Target, a light-independent protochlorophyllide reductase subunit B-like C-terminal domain-containing protein from unclassified Candidatus Omnitrophota: MDWEKSVEEKFKRLLEKVPVFLRGMAEEKVSRKAESLAGKEGRPQVTEKDMVDAFFAETPFGFHGPMKNDMKDLGIDYTKYGHVR

Starting design, a 94-residue minibinder: SKTLEKIENQIEVLAEMLREAVKNYSPDIKELVDELLDIISGSLDVEKVEKELRKKVKKKVKKASPEDAAVMREILKAFIAFHDEIAEFYKENN

Predicted starting complex, target first:
Amino acid sequence: MDWEKSVEEKFKRLLEKVPVFLRGMAEEKVSRKAESLAGKEGRPQVTEKDMVDAFFAETPFGFHGPMKNDMKDLGIDYTKYGHVR
Amino acid sequence: SKTLEKIENQIEVLAEMLREAVKNYSPDIKELVDELLDIISGSLDVEKVEKELRKKVKKKVKKASPEDAAVMREILKAFIAFHDEIAEFYKENN
Repeated sequence: MDWEKSVEEKFKRLLEKVPVFLRGMAEEKVSRKAESLAGKEGRPQVTEKDMVDAFFAETPFGFHGPMKNDMKDLGIDYTKYGHVR
Repeated sequence: SKTLEKIENQIEVLAEMLREAVKNYSPDIKELVDELLDIISGSLDVEKVEKELRKKVKKKVKKASPEDAAVMREILKAFIAFHDEIAEFYKENN
């Protein structure tokens, strides 16, 4: 499934923040979830909302704090997609 | 309580994720993950748990290859971050 180019770049940058030993698993689980979210709505491309929702869905709660900080550092406003600051 | 049940569930989620993530790593790495899971499960005291986590990893790193030592340090950071977050969650909901 295609990703919007800017979204794919942000996804890769967020993955660089994930510890190396978790990165492969995070890439697989988050990309599968994001593509599933786009597919459920019949959309041909993964959007920033799909990627952000997928990160929140696949990331254990105890890692949400660091994840939110990484998103803020990259200019990703997850609150516009309904996630708590 | 409901808050403690959520914390226990999140530790189980972490355990499943980490054991899968390190399944092809050395026995020392797999043992470290299990030992650190026990430490964070035993207390919500951030200062006490961080000291125990660091002490355990320091001992393992002394005997580890450079490659394993680097992984052990990354695992330590992840456990500290996770425990800090669940301890803060407990404080905010109790």

The site is largely hydrophobic and joins two stretches of the target. One contributes P19, V20, F21, L22 and M25, and the other contributes E58 and the run from P60 to P66, including F61 and F63. The binder meets them with helices 1 and 4.

All structures and effects on binding here are computed, not measured. Each design is made from, and compared with, the best so far, called the incumbent.

## Design 1: V13I

V13I leaves predicted binding about level with the starting design. On binder helix 1, valine rests against target P60, and isoleucine does the same, while binder E85 picks up a contact with target F61. The extra carbon appears to add little to a hydrophobic contact already in place, and valine stays.

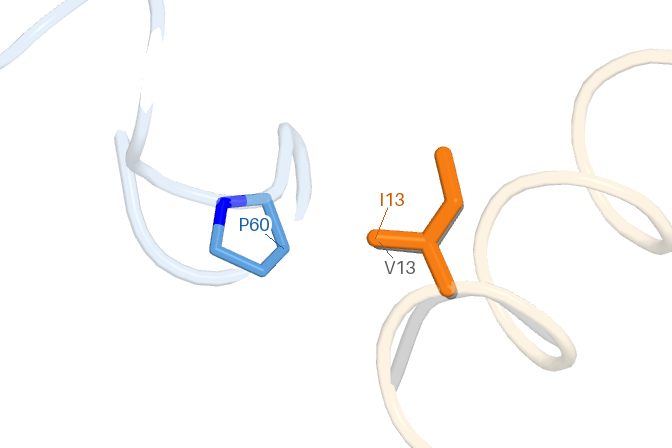
V13I beside target P60, with the old side chain in gray, the new one in orange and the target in blue. Only one of the repeated predictions is pictured each time, with dashes for its possible hydrogen bonds; the text goes by what most predictions agree on, which may be fewer bonds.

## Design 2: Q10F

Q10F is estimated to diminish binding sharply. The glutamine, on helix 1, both lies against target F61 and hydrogen-bonds to its backbone. Phenylalanine keeps the contact but has no polar group to make the bond. That loss, perhaps compounded by the bulk of the ring, is the likely cause, and the change is dropped.

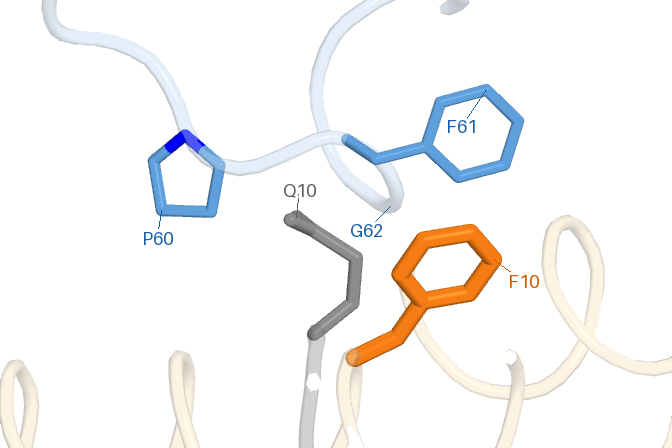
Q10F with target P60, F61 and G62.

## Design 3: F89R

With F89R, the binder is predicted to hold the target less firmly. This helix 4 position meets target F61 before and after the change. A flexible, charged arginine is probably a poorer partner for that ring than a flat, nonpolar phenylalanine, and the incumbent keeps F89.

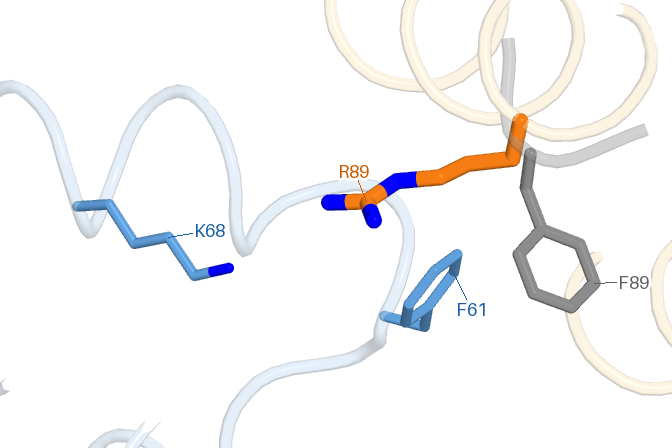
F89R with target F61 and K68.

## Design 4: L18F+F79T

L18F+F79T is computed to enhance affinity and becomes the incumbent. On helix 1, L18 touches target F21 and L22, and the larger F18 also reaches target F63. Binder A78 gains contact with target F21, while binder M17 loses target F63. Position 79, on helix 4, has no lasting contact with the target as either residue.

A ring settling among the target's aromatic side chains is a plausible explanation. However, neither change is tested alone, so the credit belongs to the pair, and both carry forward.

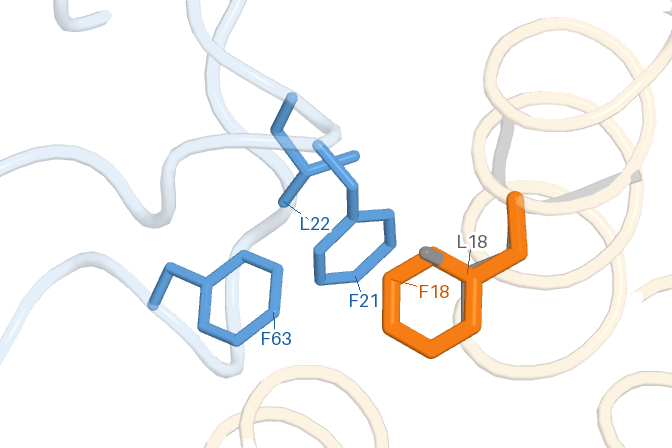
L18F with target F21, L22 and F63.

## Design 5: K6F

After K6F, modelled binding moves upward from the incumbent. The lysine, early in helix 1, only grazes target F61, whereas phenylalanine sits against it. Binder Q10 and F89 already touch that residue, and the new ring probably covers more of its nonpolar surface. K6F joins L18F+F79T in the incumbent.

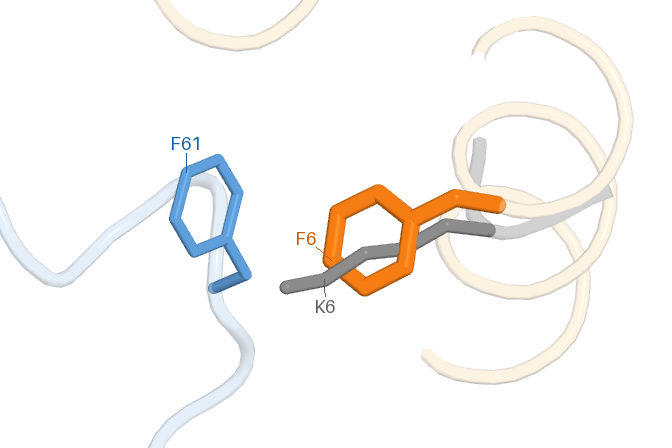
K6F beside target F61.

## Design 6: A81I

With A81I, predicted affinity stays about where it was. The alanine on helix 4 just brushes target G62, while isoleucine extends to target F63 and P66. The added contacts look suitable for a hydrophobic side chain, so they do not explain the lack of gain. The change is not kept.

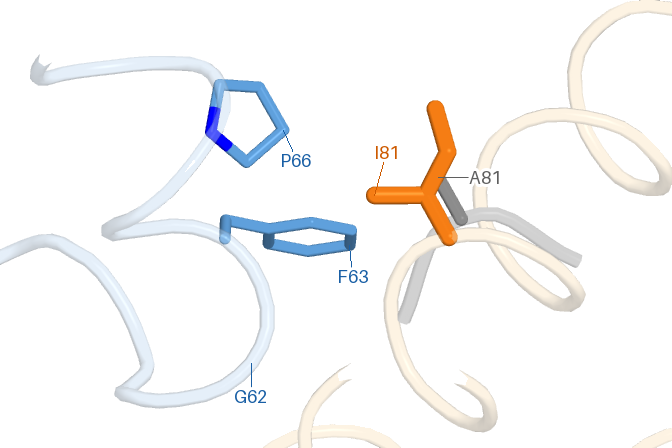
A81I with target G62, F63 and P66.

## Design 7: A78S+A81I

A78S+A81I gives essentially flat predicted binding against the incumbent. On helix 4, serine at 78 retains alanine's contacts with target F21 and F63, and I81 again reaches target F63 and P66. Since A81I alone is also neutral, the serine seems to make little difference here. Neither change carries forward.

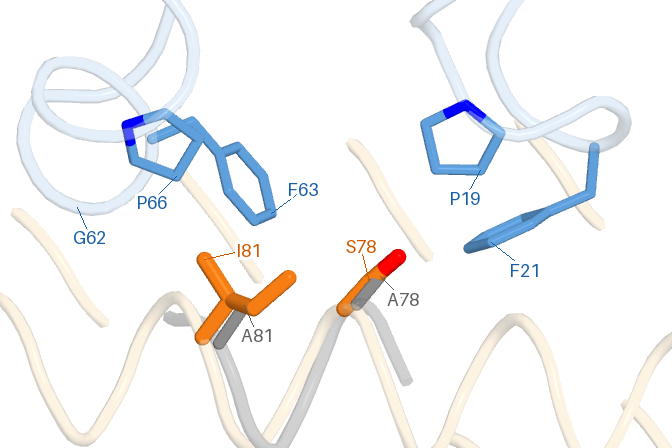
A78S+A81I with target P19, F21, G62, F63 and P66.

## Design 8: Q10E

Q10E is estimated to make no real difference to binding. Glutamate has nearly the shape of glutamine and preserves both the contact with target F61 and the hydrogen bond to its backbone. Set beside Q10F, this suggests that shape and hydrogen bonding matter more here than charge. The incumbent retains Q10.

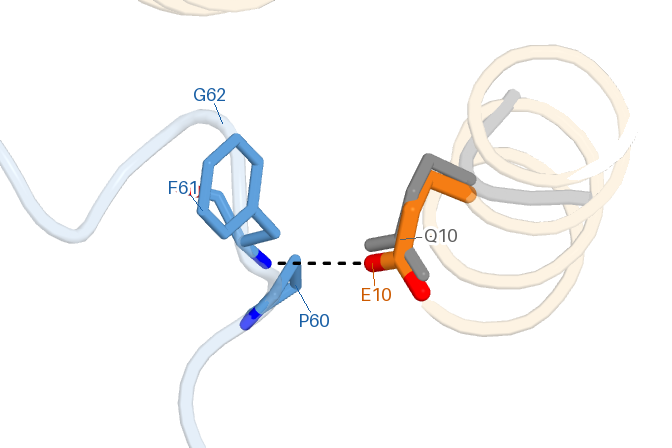
Q10E with target P60, F61 and G62.

## Design 9: I86V

With I86V, the binder is expected to hold the target about as firmly. The isoleucine on helix 4 only skims target G62, and valine is similarly marginal against target F61 and G62. With so little contact at stake, trimming a carbon apparently costs little. The incumbent stands.

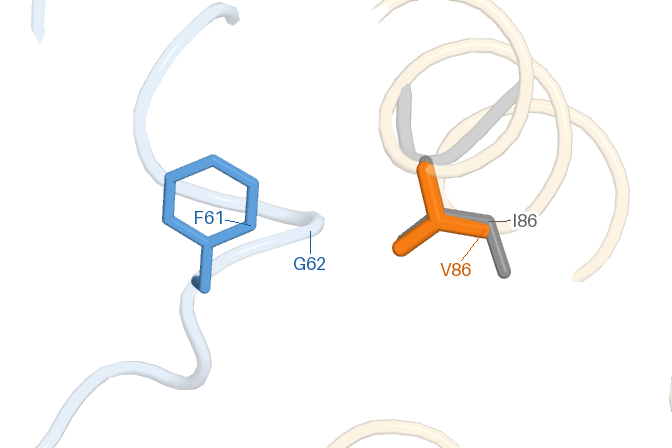
I86V with target F61 and G62.

## Design 10: A78S

A78S alone is computed to roughly preserve affinity. Serine sits against target F21 and F63 as alanine does, in agreement with the earlier paired design. A hydroxyl seems tolerable beside these rings on so small a side chain, but it brings no evident benefit, and alanine stays.

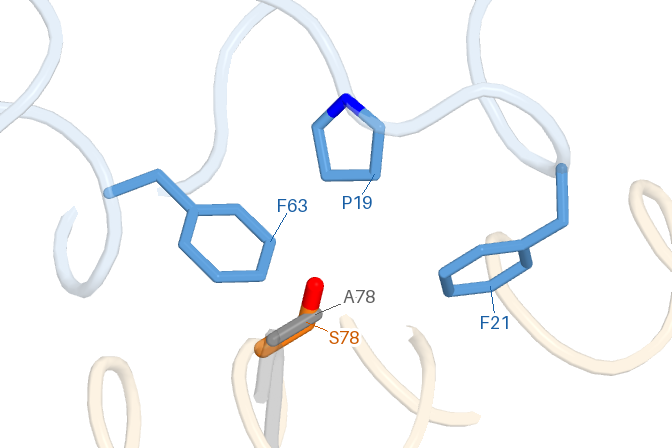
A78S with target P19, F21 and F63.

## Design 11: E5L

After E5L, modelled binding moves neither up nor down to any clear degree. Neither glutamate nor leucine makes a sustained contact with the target from this helix 1 position. Although it neighbours binder F6, a hydrophobic side chain here presumably has nothing to cover. The change is set aside.

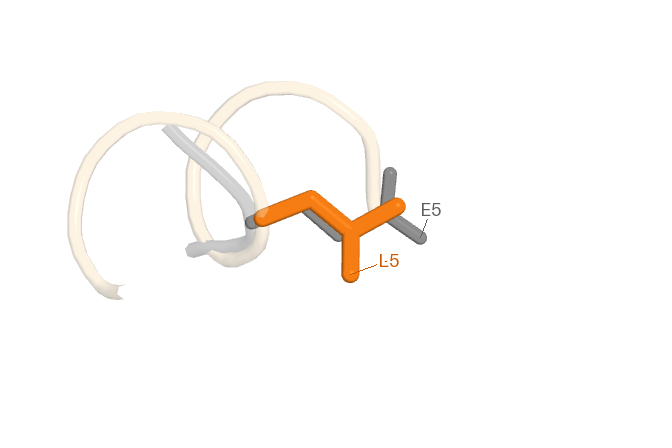
E5L, with no target residue near enough to be drawn.

## Design 12: E20Y+E85Q

With E20Y+E85Q, predicted affinity falls. Tyrosine at 20, on helix 1, keeps the contact with target M25, which binder M17 now also touches. On helix 4, E85 lies against target G62 and hydrogen-bonds to the backbone of target G65. Q85 touches target F61 and G62 but lacks that bond.

The missing bond is a reasonable suspect, since a carboxylate is a strong acceptor for a backbone NH. The tyrosine may also contribute, and both changes are dropped.

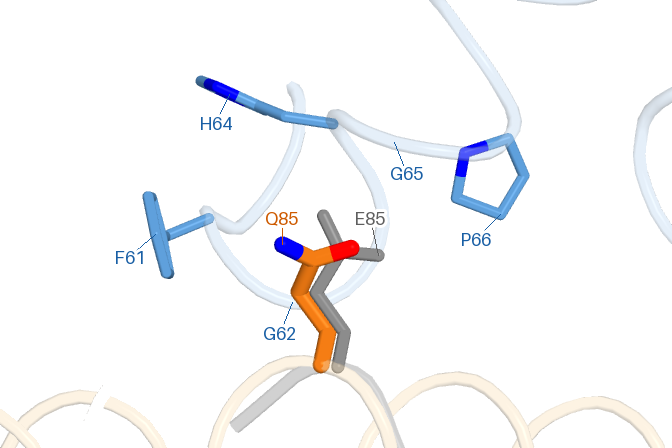
E85Q with target F61, G62, H64, G65 and P66.

## Design 13: F6A

F6A takes predicted binding down from the incumbent. The phenylalanine rests on target F61, while the short alanine has no persistent target contact. This supports the reading that K6F helps by adding a ring against the target, beyond any effect of removing lysine's charge. F6 stays.

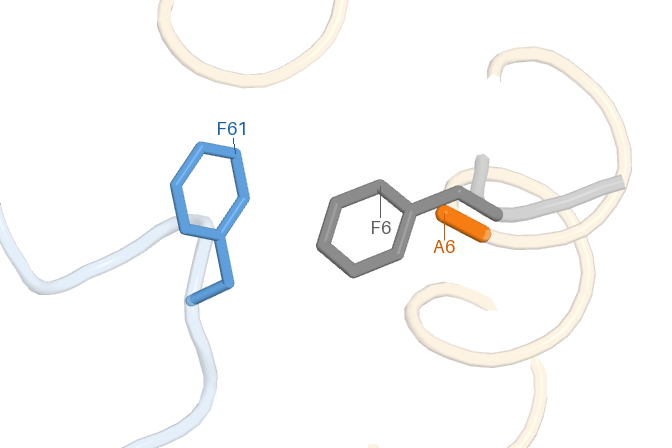
F6A beside target F61.

## Design 14: I75Y+E85L

I75Y+E85L is estimated to weaken binding greatly. Both positions are on helix 4, where I75 meets target F21, and E85 touches target G62 and bonds to the target G65 backbone. The new complex cannot be modelled reliably, so its contacts are unknown.

Leucine cannot make a side-chain hydrogen bond, and tyrosine might crowd target F21, but the loss cannot be assigned to either. Neither is kept.

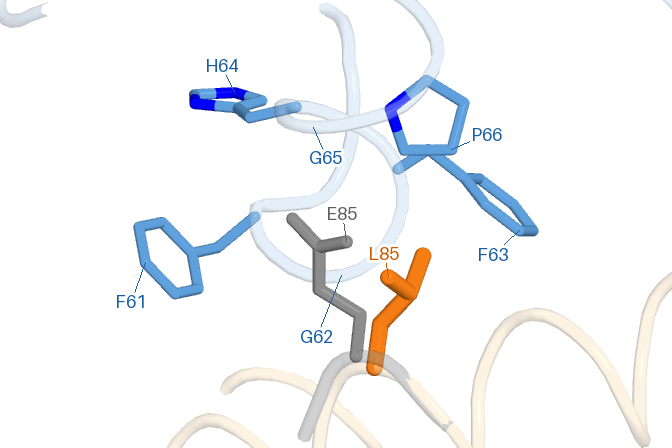
E85L with target F61, G62, F63, H64, G65 and P66.

## Design 15: F89Q

With F89Q, the binder's predicted hold on the target loosens. Glutamine still reaches target F61, as phenylalanine and arginine do. Both a charged and a neutral polar replacement now fall short, which suggests that this contact depends on a nonpolar or aromatic surface. The incumbent is unchanged.

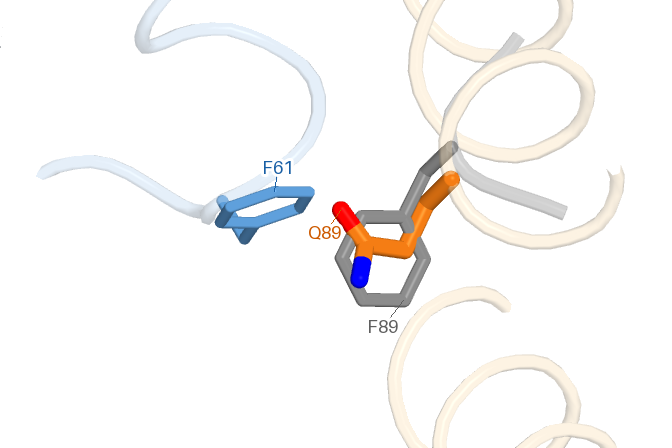
F89Q beside target F61.

## Design 16: E20Q+I86H

E20Q+I86H is computed to lower affinity. Glutamine at 20 maintains the contact with target M25, and position 86 goes from grazing target G62 to lying against target F61. The contacts offer no clear explanation. Either the lost charge or a polar histidine beside the target's ring could be responsible, and the pair is discarded.

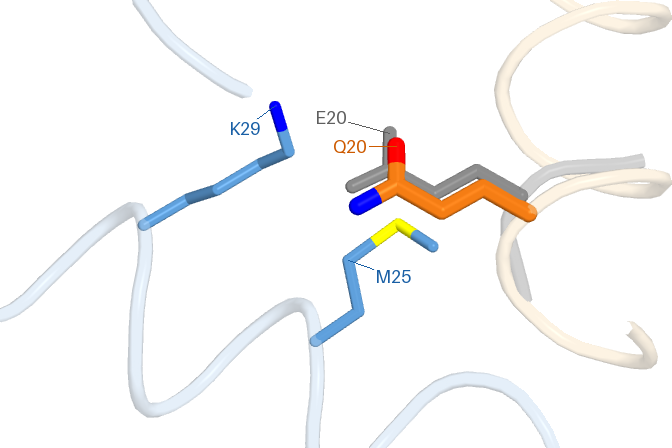
E20Q with target M25 and K29.

## Design 17: A78I

After A78I, modelled binding moves downward. Isoleucine keeps alanine's contacts with target F21 and F63 and adds target P19 and L22. Given that serine is tolerated, the likely problem is size: a bulky, branched side chain may keep helix 4 from seating closely, even as it touches more of the target. A78 remains.

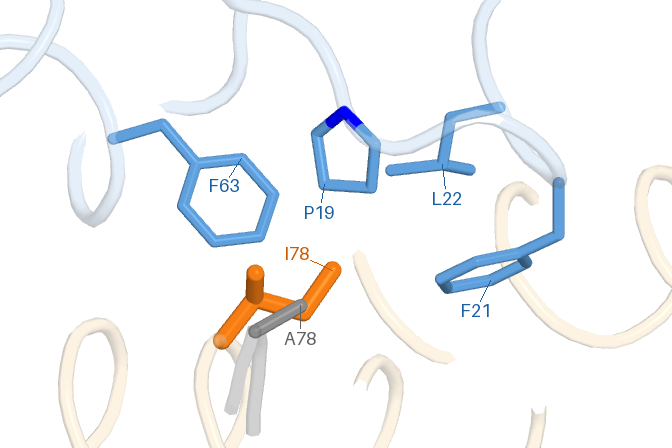
A78I with target P19, F21, L22 and F63.

## Design 18: Q10M

With Q10M, expected affinity drops. Methionine is similar to glutamine in length and still lies against target F61, but the backbone hydrogen bond disappears. Across this position, glutamate keeps the bond and holds level, while methionine and phenylalanine lose it and fall behind. That points to the bond as the important feature, and Q10 stays.

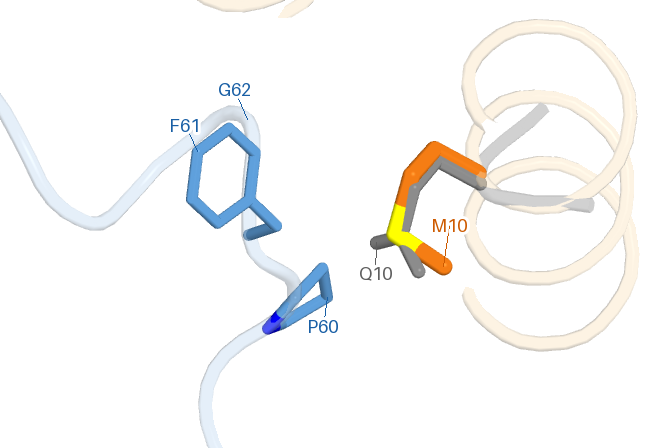
Q10M with target P60, F61 and G62.

## The final design and what the target favors

The best design is L18F+F79T with K6F added, and it is predicted to bind far better than the start, with a confidently modelled interface.

Final sequence: SKTLEFIENQIEVLAEMFREAVKNYSPDIKELVDELLDIISGSLDVEKVEKELRKKVKKKVKKASPEDAAVMREILKATIAFHDEIAEFYKENN

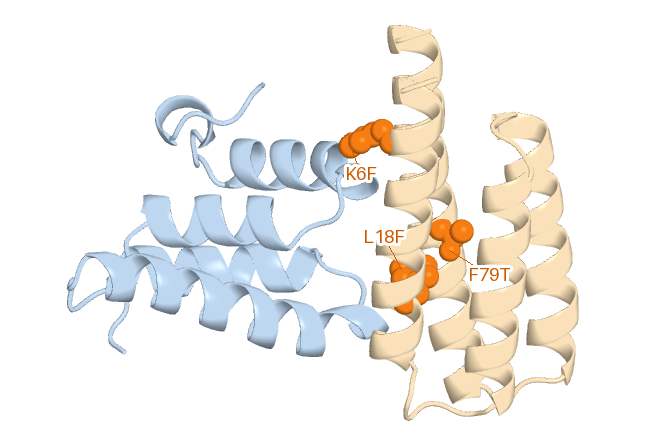
The final complex, with the target in pale blue, the binder in pale orange and side chains that differ from the start as orange spheres.

The predictions favor a binder that covers the target's phenylalanines with nonpolar side chains. Target F61 is best served, among the residues tried, by phenylalanine at binder positions 6 and 89. The patch formed by target F21, L22 and F63 takes binder F18, whose benefit is seen only together with T79. Binder L14, M17, V22, E74, I75 and F82 also line that patch, though none is changed alone. Binder position 78 is best kept small, as alanine or serine.

They also favor hydrogen bonds to the target backbone: glutamine or glutamate at binder position 10 for target F61, and probably glutamate at 85 for target G65, although that evidence comes only from paired changes.

The changes to avoid are nonpolar replacements at binder position 10, polar ones at 89, loss of the ring at 6 and added bulk at 78. Extra hydrophobic surface at 5, 13 or 81 brings no predicted gain, so a new contact alone is no reason to keep a change.